The target here is the C-terminal domain-containing part of a TnsA endonuclease from Bacillales. The binder is a nanobody, a single antibody domain that reaches its target mainly through three loops: CDR1, CDR2 and CDR3.

The site poses a mixed chemical problem. Two stretches of helix supply acidic Asp39 and Glu43, with basic Lys46 and Arg47 close by. Between and beside them lie greasy side chains: Ile32, Leu40, Val66 and Leu68. The loops add Asn31 and Asn33, polar groups that give up water when covered and need something in return. A binder has to satisfy charge, grease and hydrogen bonds within one small patch.

Everything said below about structure and binding is what a structure prediction model expects, not a measurement, and real binding may differ. Residues are numbered sequentially along each chain, not by an antibody scheme.

Target: MTELEIPKTLTRNISYIHDYYDIQQYDAFQNINSQTIEDLALELLKRVIDKDRSIREITSLFDKEVHLPFGSGMTLFYHLLAQNIIQIDMLKPLNVEETMVIQTL

Starting nanobody: QVQLVESGGGLVQAGGSLRLSCAASGSTGPIWRMGWYRQAPGKQRELVAAILLSGDIYYADSVKGRFTLSRDNAKNTVYLQMNSLKPEDTAVYYCNVQTRDEYWGQGTQVTVSS

This is the structural model for those sequences.
């Protein structure tokens, strides 16, 4: 009996990103209202369209600029992915240390 | 600790102009959003205009083309230039500054007589 195979990379990426839909569960965002969180996410979006830097670099610079704890910008990046505001090739491993092909829709 | 000082409200005839100002003092850190809300009697507080971290400015549809938000970076001050005022613009106008924390001014009354 043959079952359909689901690529392990796709399943891992979906599972990893799923928890970022409810961003207020994370400490850095618990006391920030949802409209302000979405404003910050859109400001980050403007920066991730620039393909000259890795996502790690972009989110790290963002954290410094807005005075949020380390990792906050990365959390916002995954939030944008969870909301389907940005899209990446989910069949490849998420590699935030290099430039990534990111599509907006 | 951030303190907001609002000024510029008052009574004006329809078609007139007013300029509101809001100065933020104290140690703000980065300002994520700064702008103005208003609340008319019996209505909910609504966003009028805001300047974002990127410098982009958003306006409510009801004021677009008539109101202009600007910022003096040296003074940490925003201005709301209100032209072609209508009686329906009558409200208490509140300065709002969003950093990691949210700050509100005390409000300034704008009254537009017909």

## Mutant 1: R33T

Problem: True or false: compared with the starting design, the CDR1 change R33T alters predicted binding to the target very little.

Solution: False; predicted binding deteriorates, and by a large margin. In the starting design, the binder's Arg33 forms a salt bridge with the target's Asp39. Thr33 is shorter and uncharged, so it cannot replace that pairing, and the model no longer places the binder with confidence. The lost charge is the likely reason. The starting design stays the best so far.

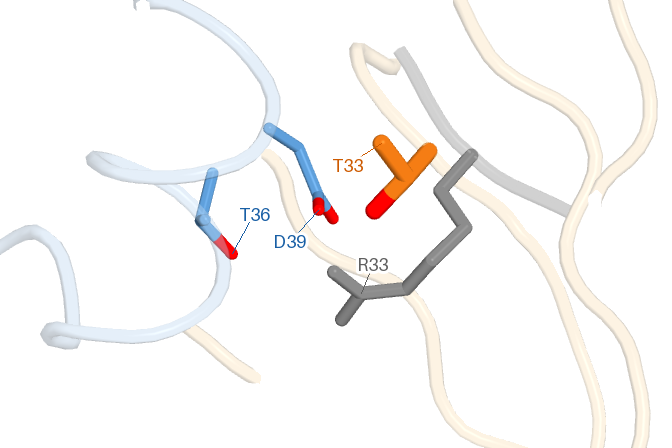
The R33T change, with the old side chain in gray, the new one in orange and the target's Thr36 and Asp39 in blue. Each close-up shows one of several predicted models, with close polar atoms joined by dashes; the text goes by what most predictions agree on, which may be fewer bonds.

## Mutant 2: R33S + L53T

Problem: What happens to predicted binding if we go with R33S in CDR1 and L53T in CDR2 together?

Solution: It gets much weaker. Arg33 again gives up its salt bridge with the target's Asp39, while Leu53 had been resting against Glu43. The model finds no placement it trusts for the mutant. Ser33 has no charge to offer Asp39, which probably matters, but this pair cannot show how much L53T contributes. The best design so far is unchanged.

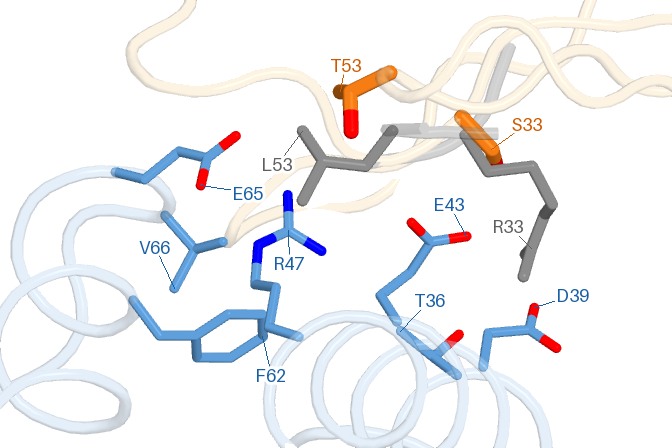
R33S and L53T superposed on the earlier pose, near the target's Asp39, Glu43 and Val66.

## Mutant 3: T99I

Problem: We are trying to decide which designs to keep, so may I ask whether the T99I variant, changed in CDR3, should bind the target worse than the best design so far?

Solution: Yes, worse than the reference, as far as the model can tell. The contacts don't explain why: Thr99 has no steady contact with the target to lose, and the mutant's pose is too uncertain to read. The change is not kept.

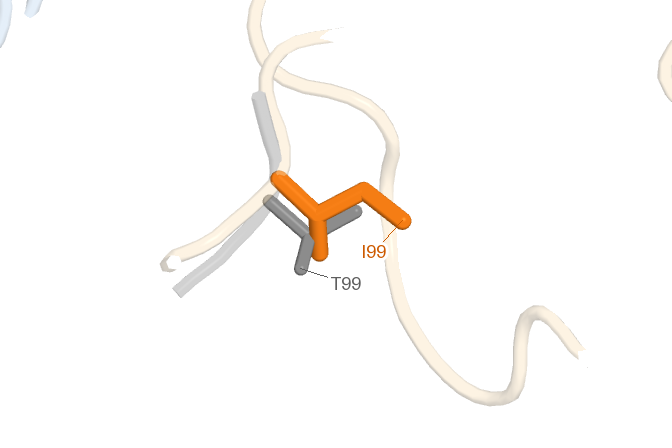
The T99I change, with no target residue close enough to be drawn.

## Mutant 4: W32Y

Problem: If the binder carried W32Y in CDR1, would its predicted binding to the target get stronger?

Solution: Yes, it would get stronger. Trp32 sits on the target's Ile32, Thr36, Leu40, Val66 and Leu68, and its side chain hydrogen-bonds to the backbone of Val66. Tyr32 keeps all of this except the contact with Ile32. Around it, the binder's Leu52 now touches Asp39, and Gln98 reaches Ile32 and the backbone of Asn31. In exchange, Ser54 loses hydrogen bonds to Glu43 and Lys46, and Asp56 loses its salt bridge with Lys46. A plausible reading is that Tyr, still aromatic and polar at its tip, does Trp's job with less bulk. W32Y is carried forward.

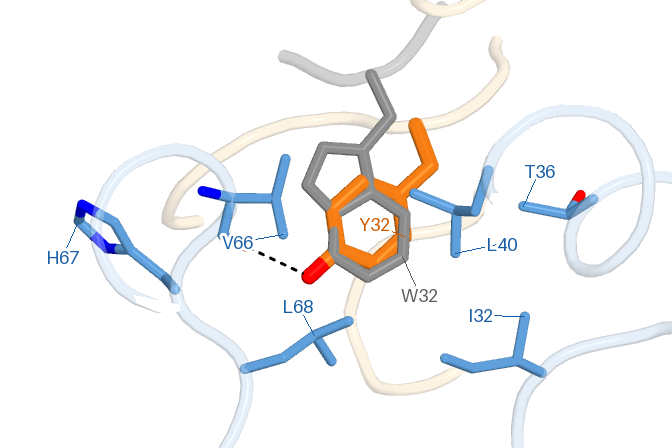
The W32Y change beside the target's Ile32, Thr36, Leu40, Val66 and Leu68.

## Mutant 5: L53A + D101N

Problem: Is the L53A + D101N variant, changed in CDR2 and CDR3, predicted to bind the target more strongly?

Solution: Yes, it appears to bind more strongly. The binder shifts on the surface. Leu53 had touched Glu43; Ala53 now lies against Val66 and His67. Residue 101 hydrogen-bonds to the target's Asn31 both before and after. Elsewhere, Arg33 gains contact with Thr36 and Leu52 with Leu40, while Tyr32 trades Thr36 and Leu40 for His67. Small, greasy Ala may suit its new neighbor Val66 better than Leu suited charged Glu43, but the two changes cannot be credited separately. Both are carried forward.

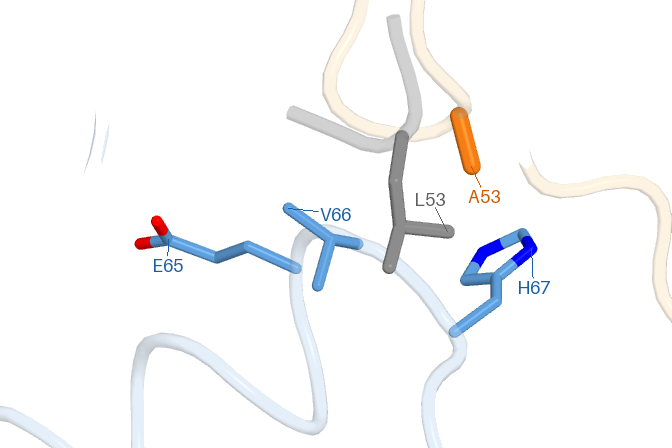
The L53A change, with the old binder laid onto the new pose, near the target's Glu65, Val66 and His67.

## Mutant 6: S54R + Q98L

Problem: True or false: compared with the best design so far, S54R in CDR2 plus Q98L in CDR3 changes predicted binding to the target very little.

Solution: False; predicted binding deteriorates sharply. Gln98 is busy: it hydrogen-bonds to Asn33 and to the backbone of Asn31 and Asn33, and it also covers Ile32 and Thr36. Leu98 cannot make any of those hydrogen bonds, a likely cost. Ser54 contributes a bond between its own backbone and that of Glu65, so the effect of S54R remains untested on its own. The mutant has no reliable pose, and neither change is kept.

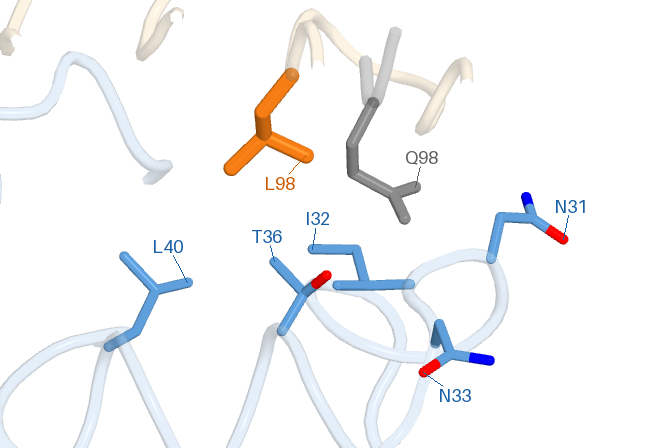
The Q98L change among the target's Asn31, Ile32, Asn33 and Thr36.

## Mutant 7: A53D + E102G

Problem: What happens to predicted binding if we go with A53D in CDR2 and E102G in CDR3?

Solution: It gets much weaker. Ala53 lies against the target's Val66 and His67, and Glu102 both touches and hydrogen-bonds to Asn33. Asp53 would put a charge beside greasy Val66, and Gly102 has no side chain with which to hold Asn33. Either loss could contribute, and the model offers no dependable pose to separate them. The best design so far stands.

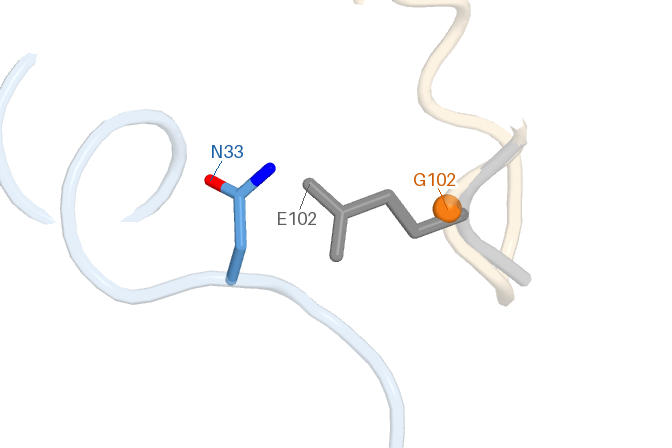
The E102G change superposed on the earlier pose, beside the target's Asn33.

## Mutant 8: A53I + Q98L

Problem: We are trying to decide which designs to keep, so may I ask whether the A53I + Q98L variant should bind the target worse than the best design so far?

Solution: Yes, much worse than the reference, by prediction. Ala53 gives way to a bulkier greasy residue in CDR2, while in CDR3 Gln98 again loses the polar group that bonds with Asn31 and Asn33. Leaving those target groups unpaired is a likely part of the problem, though A53I may add to it. With the binder's placement unsettled, the contacts say no more. Neither change is kept.

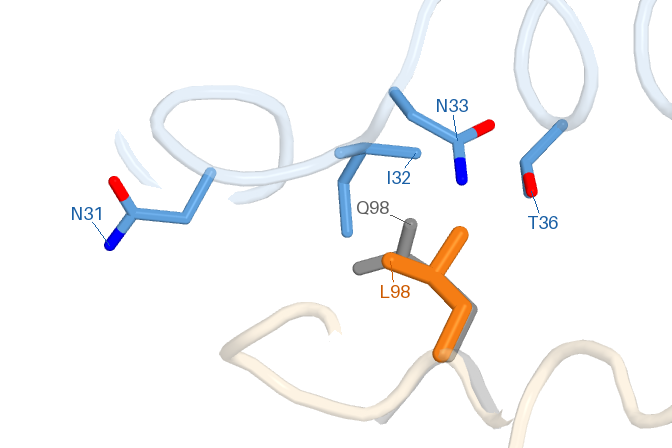
The Q98L change superposed on the earlier pose, with the target's Asn31, Ile32, Asn33 and Thr36.

## Mutant 9: R33F + Y58D

Problem: If the binder carried R33F in CDR1 and Y58D in CDR2, would its predicted binding to the target get stronger?

Solution: No, it would weaken instead, and heavily. Arg33 now lies along Gln35 and Thr36 as well as pairing with Asp39. Tyr58 touches Asp39, Leu42 and Glu43, and hydrogen-bonds to Glu43. Phe33 is large but uncharged, and Asp58 brings a negative charge towards two acids. Both look unfavorable on charge grounds, but they are tested only together here, and the model reaches no firm pose. The best design so far is unchanged.

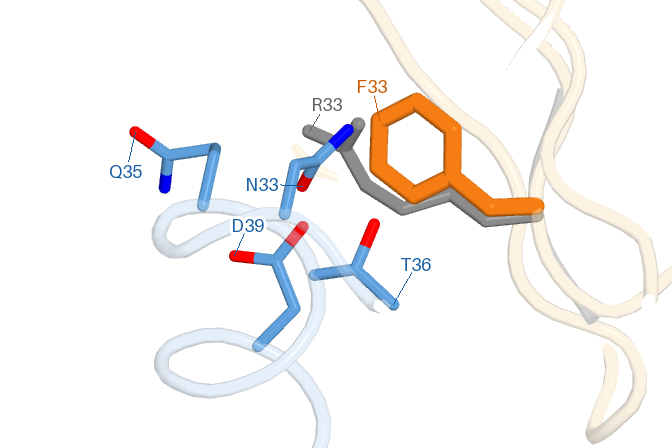
The R33F change superposed on the earlier pose, near the target's Gln35, Thr36 and Asp39.

## Mutant 10: Y32L + R33Q

Problem: Is the Y32L + R33Q variant, with two neighboring changes in CDR1, predicted to bind the target more strongly?

Solution: No, it appears to bind far more weakly. Tyr32 covers the target's Ile32, His67 and Leu68, and Arg33 holds Asp39. Leu32 is greasy but not aromatic; Gln33 is polar but uncharged. Losing the salt bridge is a probable cost, with the lost ring perhaps another. The pair leaves their shares open, and no trustworthy pose emerges. Both changes are dropped.

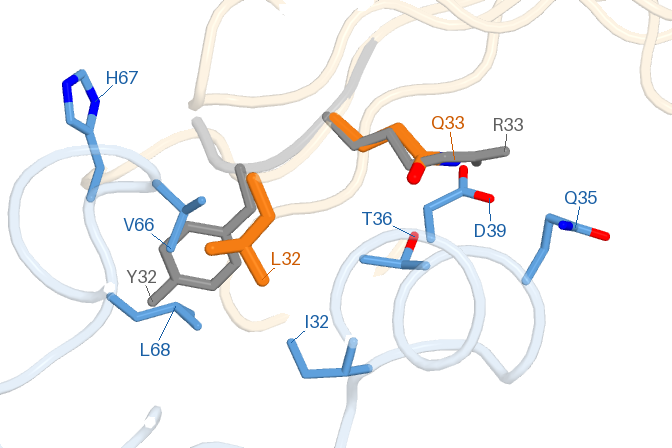
Y32L and R33Q superposed on the earlier pose, near the target's Ile32, Asp39, His67 and Leu68.

## Mutant 11: S54N + Q98M

Problem: True or false: compared with the best design so far, S54N in CDR2 plus Q98M in CDR3 changes predicted binding to the target very little.

Solution: False; predicted binding deteriorates by a wide margin. Met98 is long and flexible, roughly Gln's size, but it lacks the amide that lets Gln98 bond with Asn31 and Asn33. That loss of polarity is the likeliest explanation the contacts offer. S54N changes a residue whose backbone bonds with that of Glu65, and its share is unknown. The mutant's pose is not dependable, so the best design so far remains.

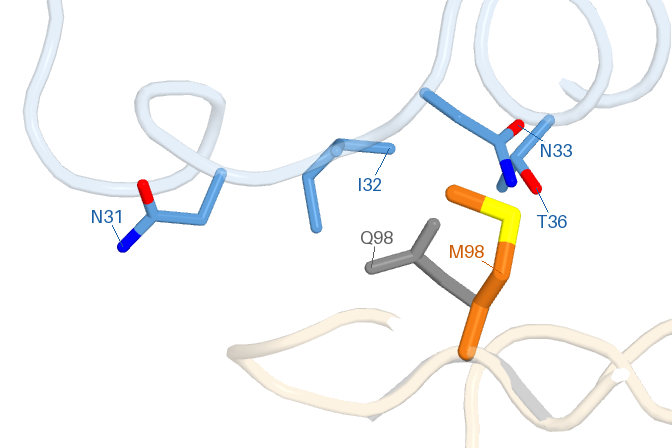
The Q98M change superposed on the earlier pose, with the target's Asn31, Ile32, Asn33 and Thr36.

## Mutant 12: L52I + Y58S

Problem: What happens to predicted binding if we go with L52I and Y58S, both in CDR2?

Solution: Nothing much; it's roughly unchanged. Ile52 keeps Leu52's contacts with Asp39 and Leu40 and adds Glu43. Ser58 is too small to do what Tyr58 did: only a faint brush with Asp39 remains, and the hydrogen bond to Glu43 is gone. Asp56 picks up a salt bridge with Lys46, while Ser54 loses its backbone bond with Glu65. These gains and losses may roughly cancel. With no improvement, neither change is carried forward.

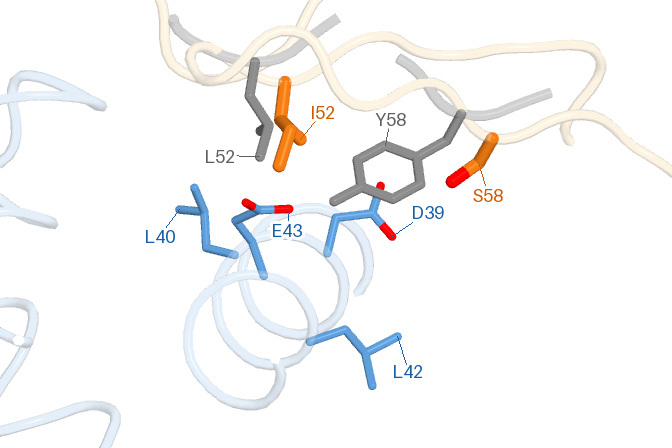
L52I and Y58S near the target's Asp39, Leu40, Leu42 and Glu43.

## Mutant 13: Y32I

Problem: We are trying to decide which designs to keep, so may I ask whether the Y32I variant, a single change in CDR1, should bind the target worse than the best design so far?

Solution: Yes, far worse than the reference, according to the model. Tyr32 covers the target's Ile32, His67 and Leu68. Ile32 of the mutant binder is greasy too, but smaller and without a ring. Since this change stands alone, the loss belongs to it, and the missing aromatic surface is the likely cause. The model cannot settle on a pose. Tyr32 stays.

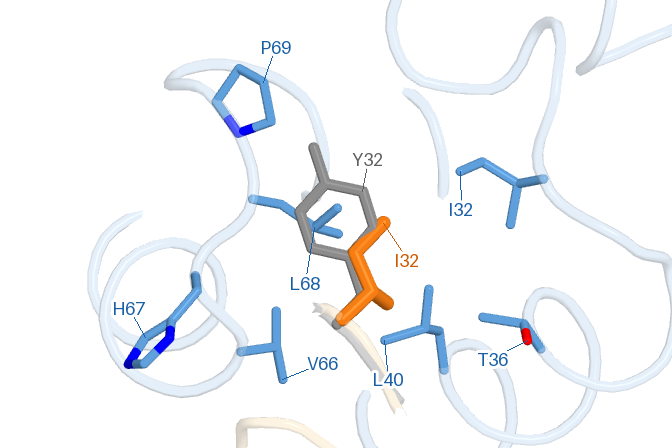
The Y32I change superposed on the earlier pose, near the target's Ile32, Val66, His67 and Leu68.

## Mutant 14: A53H + Q98S

Problem: If the binder carried A53H in CDR2 and Q98S in CDR3, would its predicted binding to the target get stronger?

Solution: No, it would weaken instead, by a large amount. Ser98 can still form hydrogen bonds, but it is much shorter than Gln98, so it probably cannot serve Asn31 and Asn33 while covering Ile32 and Thr36. His53 also replaces a small residue resting on Val66 and His67 with a larger, more polar one. The two effects cannot be told apart, and the pose is unreliable. Neither change is kept.

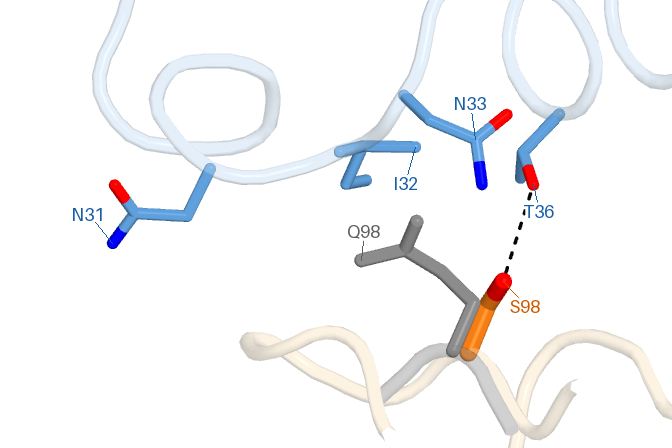
The Q98S change among the target's Asn31, Ile32, Asn33 and Thr36.

## Mutant 15: R33H

Problem: Is the R33H variant, changed only in CDR1, predicted to bind the target more strongly?

Solution: No, it appears to bind much more weakly. Arg33 touches Gln35 and Thr36 and forms the salt bridge with Asp39. His is shorter and, near neutral pH, mostly uncharged, so it is probably a poor stand-in for a permanent positive charge. The model gives no confident placement for the mutant. Arg33 stays.

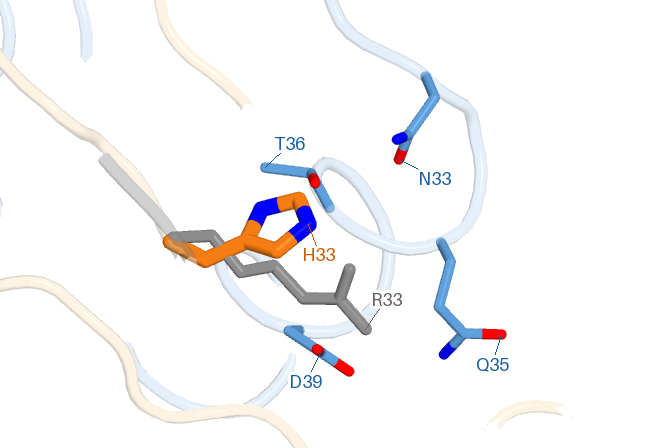
The R33H change superposed on the earlier pose, near the target's Gln35, Thr36 and Asp39.

## Mutant 16: P30Y + L52W

Problem: True or false: compared with the best design so far, P30Y in CDR1 plus L52W in CDR2 changes predicted binding to the target very little.

Solution: False; predicted binding deteriorates badly. Pro30 only grazes the target's His67, whereas Leu52 sits against Asp39 and Leu40. Both replacements are much larger, and crowding is a reasonable suspicion, especially at position 52. Still, the changes come as a pair and the pose is uncertain, so neither can be singled out. The best design so far holds.

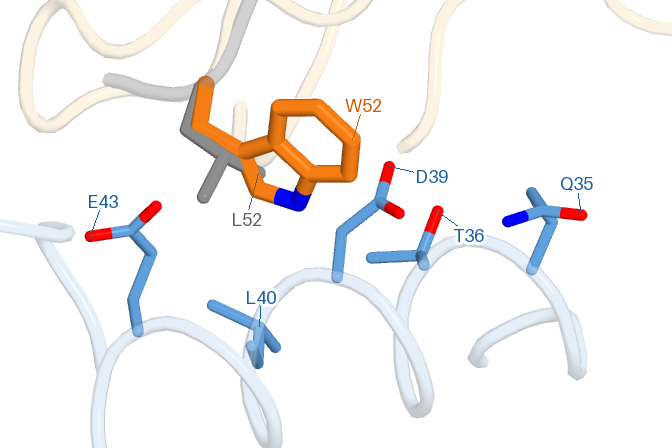
The L52W change superposed on the earlier pose, near the target's Thr36, Asp39, Leu40 and Glu43.

## Mutant 17: L52I + D56T

Problem: What happens to predicted binding if we go with L52I and D56T, both in CDR2?

Solution: It improves. Asp56 had been sitting close to the target's Glu43, negative beside negative. Thr56 still touches Glu43 but now hydrogen-bonds to it. Ser54 also turns to Glu43, with a hydrogen bond and direct contact, giving up its backbone bond with Glu65. Ile52 keeps Asp39 but not Leu40, and Pro30 takes over the contact with His67 that Tyr32 and Ala53 lose. Relief of the charge clash is a likely contributor, though L52I came along with it. Both changes are carried forward.

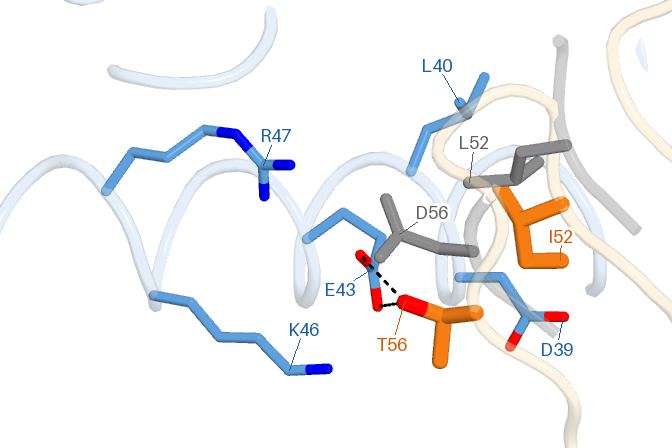
L52I and D56T near the target's Asp39, Leu40, Glu43 and Lys46.

## Mutant 18: A53L + T56D

Problem: We are trying to decide which designs to keep, so may I ask whether the A53L + T56D variant, changed twice in CDR2, should bind the target worse than the best design so far?

Solution: Yes, worse than the reference in the model's view. Leu53 still touches Val66, as Ala53 did. Asp56 returns a negative charge to the neighborhood of Glu43 and loses Thr56's hydrogen bond. Ser54 no longer touches Glu43, Tyr58 leaves Asp39 and Tyr32 leaves Ile32. There are gains, too: Tyr32 hydrogen-bonds to the backbone of Val66, and Arg100 meets Pro69. The restored repulsion probably outweighs them, although A53L may share the blame. Neither change is kept.

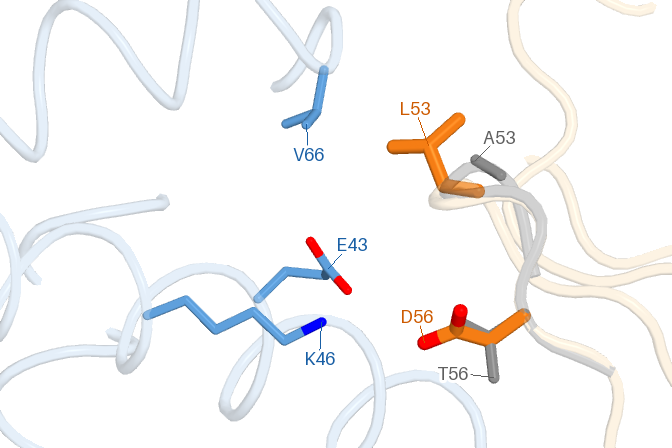
T56D and A53L, with the old binder laid onto the new pose, near the target's Glu43, Lys46 and Val66.

## Mutant 19: A53V + N96L

Problem: If the binder carried A53V in CDR2 and N96L at the edge of CDR3, would its predicted binding to the target get stronger?

Solution: No, it would weaken instead, and severely. The model puts the binder in a different position. Ala53 had rested on Val66; Val53 merely comes near Ile14, outside the original site. Asn96, which had lightly met Asn33, becomes a Leu with no steady target contact. The contacts show that the old interface is lost, but not which change displaces it. Neither is kept.

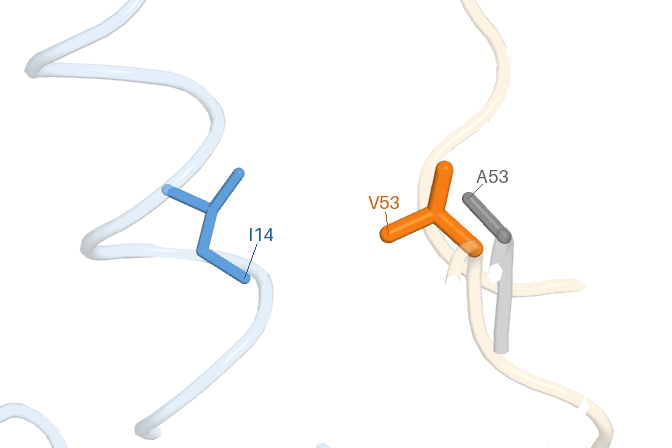
The A53V change, with the old binder laid onto the new pose, near the target's Ile14.

## The design that comes out on top

The overall best is the design from mutant 17. It carries W32Y, L52I, L53A, D56T and D101N, and is predicted to bind far better than the starting nanobody, with a confidently modelled interface.

Final nanobody: QVQLVESGGGLVQAGGSLRLSCAASGSTGPIYRMGWYRQAPGKQRELVAAIIASGTIYYADSVKGRFTLSRDNAKNTVYLQMNSLKPEDTAVYYCNVQTRNEYWGQGTQVTVSS

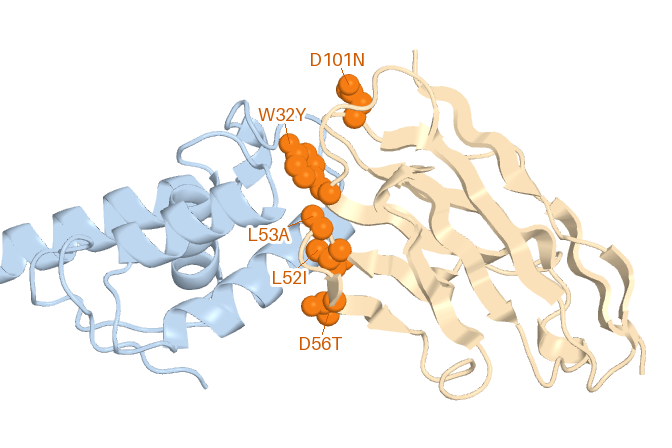
The whole final complex, with the target in pale blue, the binder in pale orange and the side chains that differ from the start as orange spheres.

## What this target wants from a binder

The predictions favor a positive charge at binder position 33, facing the target's Asp39. Arg is the only residue that works there: Thr and His fail on their own, and Ser, Phe and Gln fail in company.

Position 32 favors an aromatic side chain over Ile32 and Leu68. Tyr is preferred to Trp, Ile alone fails badly, and Leu fails alongside a change at 33.

Position 98 appears to need both length and an amide, as in Gln, to serve Asn31 and Asn33. Leu, Met and Ser all do poorly, but always with a second change. Glu102 and Asn101 add hydrogen bonds to the same two Asn residues, though neither has been tested alone.

Near Glu43, the predictions favor neutral, hydrogen-bonding side chains such as Thr56 and Ser54, and count against an acid at 56. That lesson rests on paired changes. Tyr58 also contacts Glu43, yet its swap to Ser, made with L52I, costs little overall.

Position 53 seems to favor small Ala against Val66. Every replacement for it fares worse, but never in isolation. At 52, Ile is well tolerated, while Trp appears only in a failing pair.

Avoid giving up the charge at 33 or the ring at 32, and be wary of acids beside Glu43. Treat even distant positions with care: T99I is predicted to hurt without touching the target at all.